The target is a Fido domain-containing protein from the Sulfolobaceae, and the sequence used here may be just one domain of it.

Target sequence: MENKLMQILEGLLNEFEKWRSRESDRVPTIIQIHDSITRNDPNTERGIVNLDTIGITIYSAIENLSLYHDISRSLAVLTYRLITSHPFVDANKRTAFVLLLDILYELFDKEIPQDLEEELIKTLAEVADNPPEEDEYAINKIRETIRQIIEG

The site is mostly helical, with hydrophobic side chains lying among polar and charged ones. The binder is a 92-residue minibinder that meets it mainly through helices 1 and 5.

Starting binder sequence: EEEEDSFLLRFALRLLRRKAREKGLSPEAAAGAEKALRAIASDDEDKEEIADRYYDKYKDDPEAREVFENLKDAAESGGAYSFLFGDLIKGL

Backbone model:
């Protein structure tokens, strides 16, 4: 399972880097998710603030997986940094949430209970709207919610 | 050998299967929904015809009609996943 997550993260990074360098026209997964969300919500502003933070964010999740061998921590780092590095004008939190569920469903081939999906939404909203003074507190809150999804 | 689904398409198919179960779709209707979604995701030149055919077949069942109406709208707009992700992110 750790190896499968590493393959997913490396794939996400590779597709993003090839697209950024114009080596490929294939739109990266993260960008497709954001486009799907913003197309479906007329009250959401489309646009990009800083795409380079996406690659850095994926790299950080890979580094954390390699260092700590902790799937929940790697996914929490990915999600938290995607929200707070603010690559898009709008829908950063929503994009991060959809990506997280995409990865969890790929890893665990089981239904996630709706109440745990809702708790994750609540946790991400709290982190994004009222970030704690230290990044590690936010990462650990997200990590524990993810751990409950993995273990439950 | 079957063509491998993309990472994002596999996720979208899981969301669609969940919705089909919630709506009580028959196995045949659920398989039709998956076929329509695959055509939309691959930008198949027949995607609108495929979505229209399943909509016409199931439109008399209100629960199935809702699913196939969303697929038909997605086929026409060129958006593959918007309706599935929209349901997930309500409240964010």
């Amino acid at each position: 399972m750790e190896n499968k997550l590493m393959q997913i993260l490396e794939g996400l990074l590779n597709e993003f880097e090839k697209w950024r360098s114009r080596e490929s026209d294939r739109v990266p997964t993260i960008i497709q998710i954001h486009d799907s969300i913003t197309r479906n919500d007329p009250n959401t502003e489309r646009g990009i603030v800083n795409l380079d933070t996406i690659g850095i964010t994926i790299y950080s999740a890979i580094e954390n997986l390699s260092l700590y061998h902790d799937i929940s921590r790697s996914l929490a780092v990915l999600t938290y940094r995607l929200i707070t590095s603010h690559p898009f004008v709008d829908a950063n939190k929503r994009t991060a949430f959809v990506l997280l569920l995409d990865i969890l469903y790929e890893l665990f081939d089981k239904e996630i209970p709706q109440d745990l999906e809702e708790e994750l939404i609540k946790t991400l909203a709290e982190v994004a709207d009222n970030p704690p003074e230290e990044d590690e507190y936010a990462i650990n809150k997200i990590r524990e919610t993810i751990r409950q999804i993995i273990e439950g | 050998e079957e063509e491998e689904d993309s990472f994002l398409l596999r996720f979208a198919l899981r969301l669609l299967r969940r919705k089909a179960r919630e709506k009580g779709l028959s196995p045949e209707a659920a398989a039709g929904a998956e076929k329509a979604l695959r055509a939309i995701a691959s930008d198949d030149e027949d995607k609108e015809e495929i979505a229209d055919r399943y909509y016409d077949k199931y439109k008399d069942d209100p629960e199935a009609r809702e699913v196939f109406e969303n697929l038909k709208d997605a086929a026409e707009s060129g958006g593959a996943y918007s309706f599935l992700f929209g349901d997930l992110i309500k409240g964010l």

All structures and binding changes below are computed, and none has been checked by measurement. Each candidate is built on, and compared with, the current lead, which at first is the starting design.

What is modeled first is L8->S in binder helix 1, and it appears to impair binding. Leucine rests against the target's Q32 and I33, while serine offers only a hydrogen bond to Q32. Over in helix 5, binder S82 loses its hydrogen bond to target S36, and binder F85 loses touch with target I33. The new polar contact seems a poor trade for hydrophobic packing, and L8 stays.

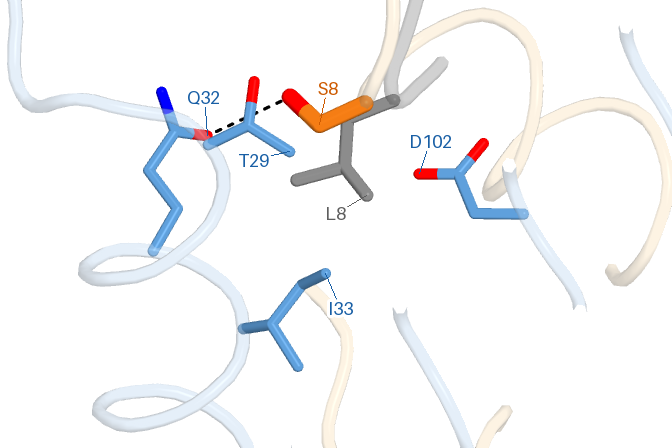
L8->S beside target T29, Q32, I33 and D102, with the old side chain gray, the new one orange and the target's residues blue. Each close-up shows one of several predicted models, with close polar atoms joined by dashes; the discussion ignores those that don't recur across predictions.

The F11->L variant is predicted to bind the target worse. From helix 1, the phenylalanine ring spans target V98, L101, D102 and Y105, but leucine reaches only D102 and Y105. Binder L88 picks up target F97, yet the same S82 and F85 contacts disappear again. Leucine is probably too small to cover this patch, so F11 is kept.

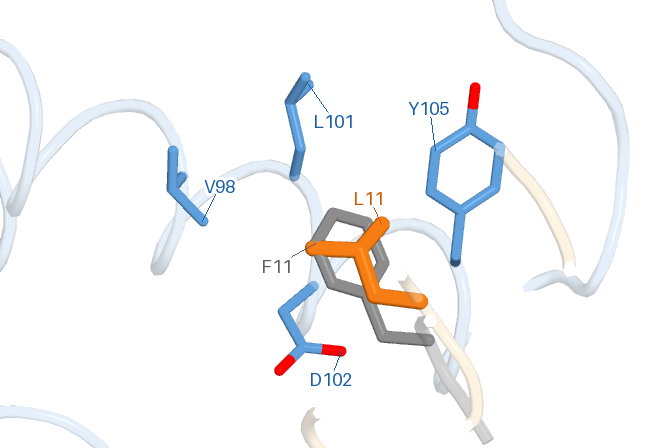
F11->L among target V98, L101, D102 and Y105.

If we introduce G78->A, we can expect roughly steady binding. This binder loop position only grazes target R39 with either residue. New contacts appear elsewhere, between binder R14 and target E111 and between binder L88 and target F97, but they bring no clear benefit. The current lead is unchanged.

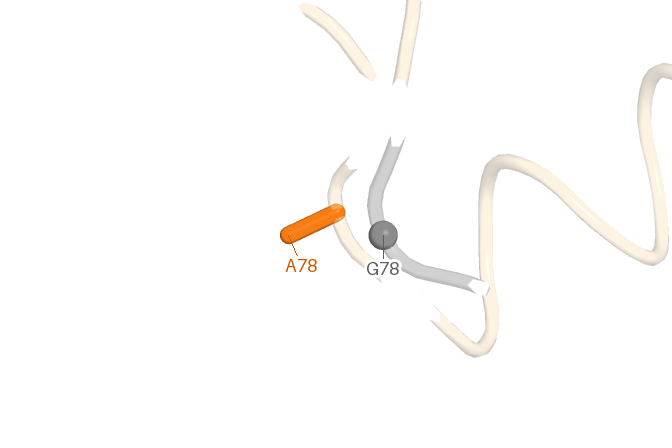
G78->A, with no target residue near enough to draw.

On the next prediction, R14->K in helix 1 would make binding stronger. Arginine lies against target Y105 and D109 and forms a salt bridge with the latter. Lysine keeps the salt bridge and the Y105 packing, and adds a hydrogen bond to the Y105 backbone. Its compact charged tip may fit more easily between these polar partners. This candidate becomes the current lead.

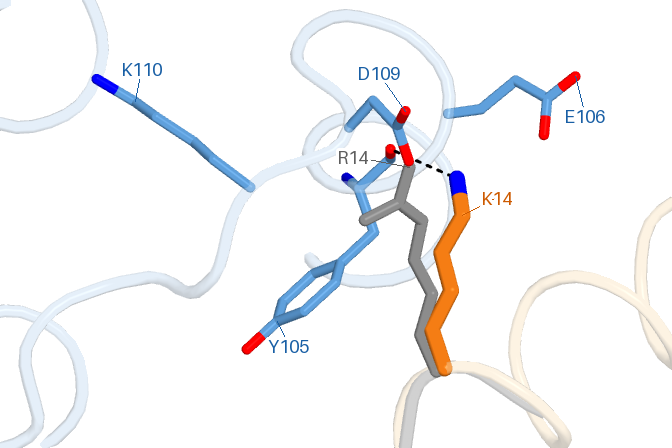
R14->K next to target Y105, E106, D109 and K110.

With R18->L, binding is expected to fall sharply relative to the current lead. This helix 1 arginine hydrogen-bonds to target Y105, leans on E111 and forms a salt bridge with E117. The leucine variant cannot be placed reliably on the target, so its contacts are unknown. Leucine can supply neither the charge nor the side-chain hydrogen bond, a likely reason for the drop. R18 remains.

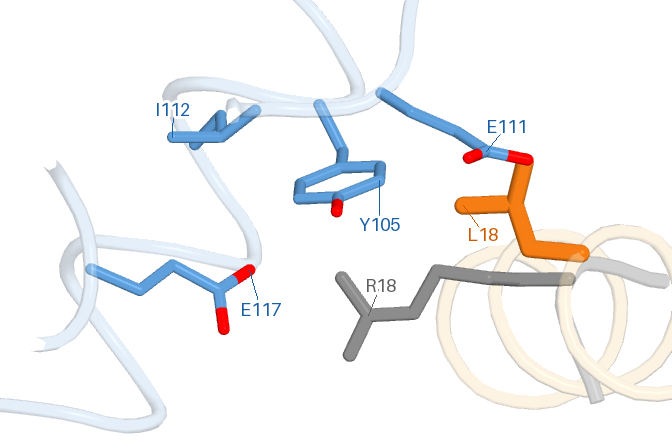
R18->L laid onto the earlier design's pose, near target Y105, E111, I112 and E117.

Modeled next is G91->I, which appears to weaken binding. Glycine, in a loop at the binder's C-terminal end, hardly reaches target I121, whereas isoleucine packs against it. The contacts do not explain the loss, though a branched residue might restrict a backbone shape that glycine allows. The substitution is dropped.

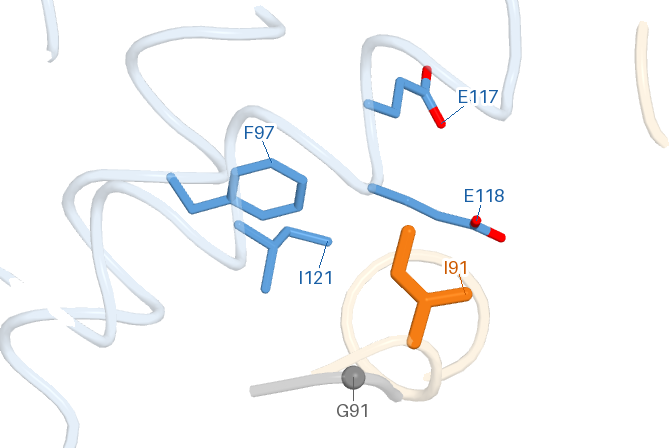
G91->I with target F97, E117, E118 and I121.

The variant combining R18->K and I89->L binds worse in the prediction. Lysine still touches target E111 but loses arginine's bonds to Y105 and E117. In binder helix 5, leucine keeps isoleucine's contacts with target I37 and R94 and adds F97 and V98. Lysine's shorter reach may outweigh that extra packing, but the two effects cannot be separated. Neither substitution is kept.

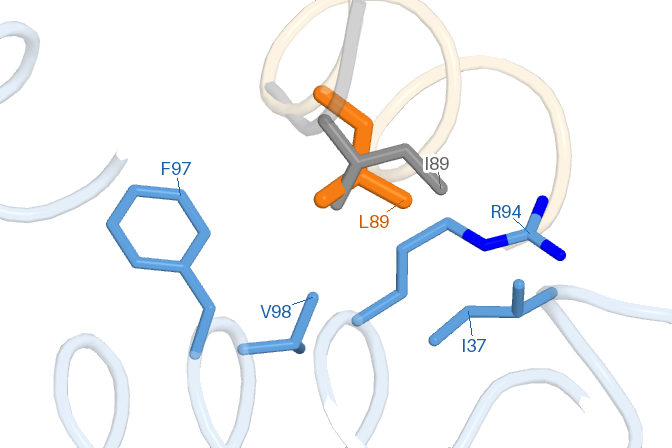
I89->L among target I37, R94, F97 and V98.

If we introduce F85->I, the computed result is looser binding. This helix 5 phenylalanine bridges target I33 and S36 on one side and V98 on the other. Isoleucine holds only V98, and although binder F11 also gains contact with that valine, the ring's reach seems hard to replace. F85 stays.

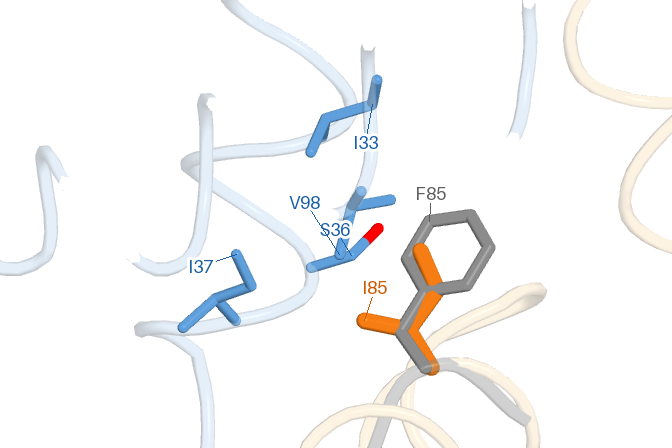
F85->I beside target I33, S36, I37 and V98.

By prediction, the pair F11->Y and R18->Y would make binding much weaker. In the current lead, binder F11 sits against target L101, D102 and Y105, while binder R18 engages Y105, E111 and E117. No dependable bound arrangement emerges for the variant. A hydroxyl may be unwelcome at position 11, and position 18 loses its charge, so either or both could be responsible. Both are discarded.

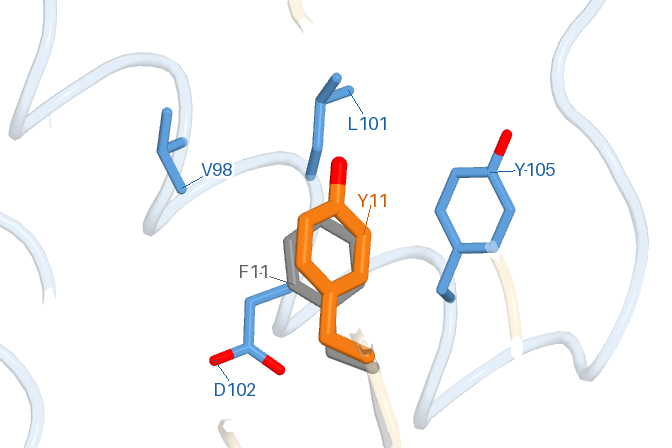
F11->Y superimposed on the earlier design's pose, with target V98, L101, D102 and Y105.

Once R21->E is made, binding is expected to decrease. The helix 1 arginine forms a salt bridge with target E111, while glutamate finds no lasting partner, and binder R18 loses its own contact with E111. Reversing the charge probably turns attraction into repulsion along this acidic stretch. The current lead keeps R21.

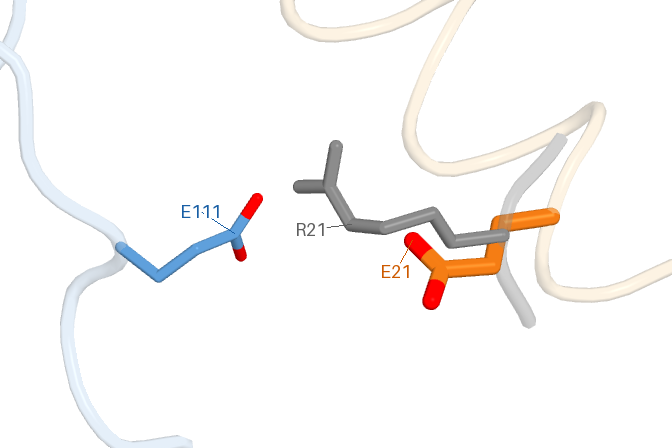
R21->E and target E111.

Here the modeled substitution is S82->D in helix 5, and it appears to enhance binding. Serine makes a hydrogen bond to the backbone of target S36. Aspartate hydrogen-bonds with target S36 and N40, packs against S36 and R39, and forms a salt bridge with R39. A carboxylate seems well matched to this polar, positively charged corner. D82 joins K14 in the current lead.

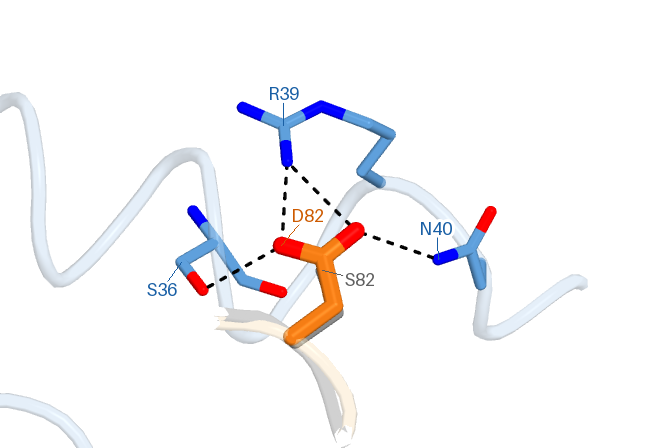
S82->D next to target S36, R39 and N40.

The D5->E variant is predicted to bind about as well as the current lead. Neither acid makes a persistent target contact from this binder loop, so the extra length presumably matters little. D5 is retained.

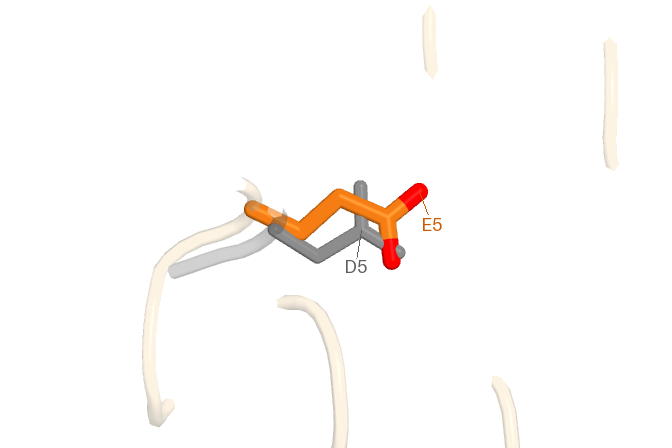
D5->E, with no target residue within drawing distance.

If we introduce F11->Y together with L15->T, we should expect far looser binding. Binder F11 normally covers target L101, D102 and Y105, while L15, also in helix 1, has no stable contact with the target. The variant's position is too uncertain to read contacts from. Both candidates with tyrosine at 11 fare badly, but neither isolates it, and threonine at 15 could unsettle the binder's own helix. The pair is set aside.

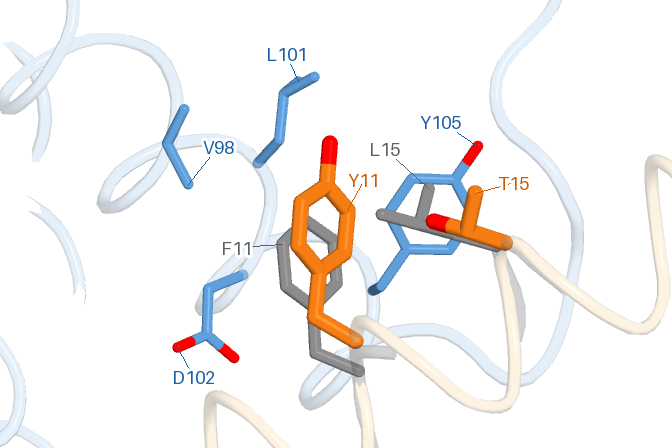
F11->Y and L15->T laid onto the earlier design's pose, with target V98, L101, D102 and Y105.

On this prediction, F7->M with I89->T would make binding stronger. In helix 1, methionine keeps phenylalanine's contacts with target I8, D102 and E106 but gives up L12, T29 and I103. In helix 5, threonine keeps target R94 and lets go of I37. Binder L88 gains target F97, while binder D82 loses its hydrogen bonding to S36. These mostly lost contacts do not explain the improvement, and neither substitution can take the credit alone. Both enter the current lead.

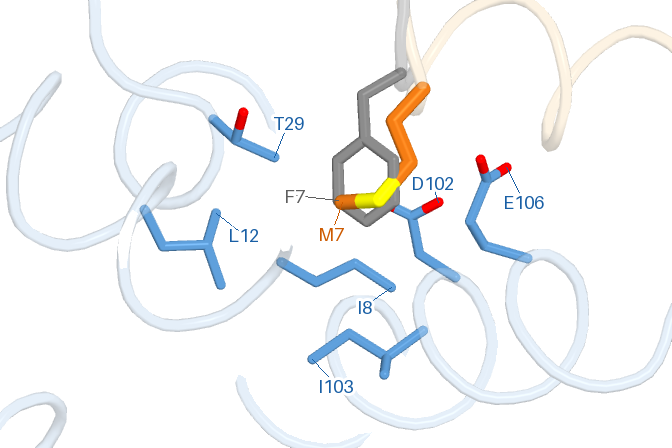
F7->M among target I8, L12, T29, D102, I103 and E106.

Once L8->K and T89->W are combined, binding is expected to decrease steeply. Beforehand, binder L8 lies against target Q32 and I33, and binder T89 against R94. Afterwards, there is no trustworthy picture of the complex. A charge beside target I33 could be costly, as could a bulky ring at binder position 89, but their shares are unknown. Neither is carried forward.

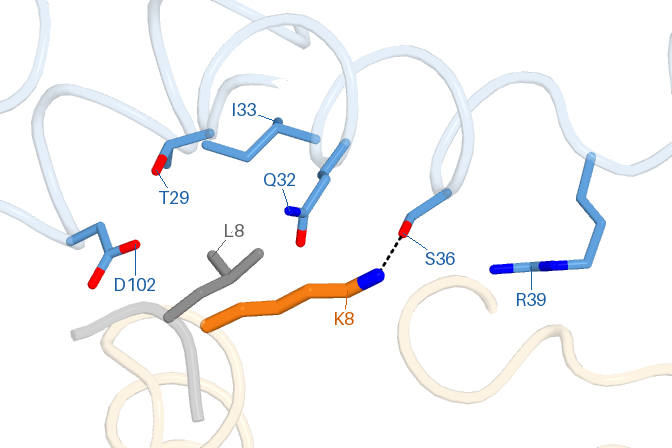
L8->K near target T29, Q32, I33, S36, R39 and D102.

The best design overall carries F7->M, R14->K, S82->D and I89->T. It is predicted to bind far better than the starting design, and its interface is modeled with confidence.

Final binder sequence: EEEEDSMLLRFALKLLRRKAREKGLSPEAAAGAEKALRAIASDDEDKEEIADRYYDKYKDDPEAREVFENLKDAAESGGAYDFLFGDLTKGL

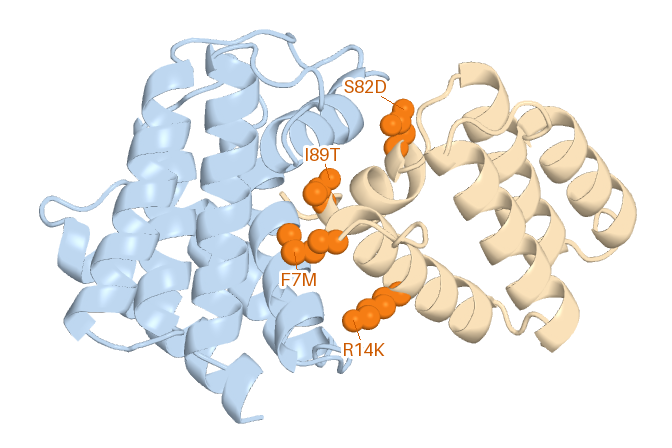
The whole final complex, with the target pale blue, the binder pale orange and the side chains that differ from the start as orange spheres.

For this target, the predictions favor a hydrophobic center with matched charges on either side. In the center, they prefer binder L8 against target Q32 and I33, F11 against L101, D102 and Y105, and F85 across I33, S36 and V98. Binder L88 and L92, never varied here, extend that surface over target F97. Methionine at binder position 7 and threonine at 89 are favored as a pair.

Along helix 1, the favored charge is positive: lysine at 14 for target D109, arginine at 18 for target Y105 and E117, and arginine at 21 for target E111. Binder R10, also unvaried, pairs with target E106. On helix 5, the preference is for aspartate at 82, facing target R39 and N40.

The predictions argue against replacing the rings at binder positions 11 and 85 with smaller aliphatic side chains, making position 8 polar, removing the positive charge at 18 or reversing it at 21, and putting isoleucine in place of G91. Tyrosine at 11 and tryptophan at 89 are suspect, though seen only alongside other substitutions. Extra contact alone is a poor guide here, and the predicted gains that can be traced to a single substitution both put a suitable charged group beside its partner.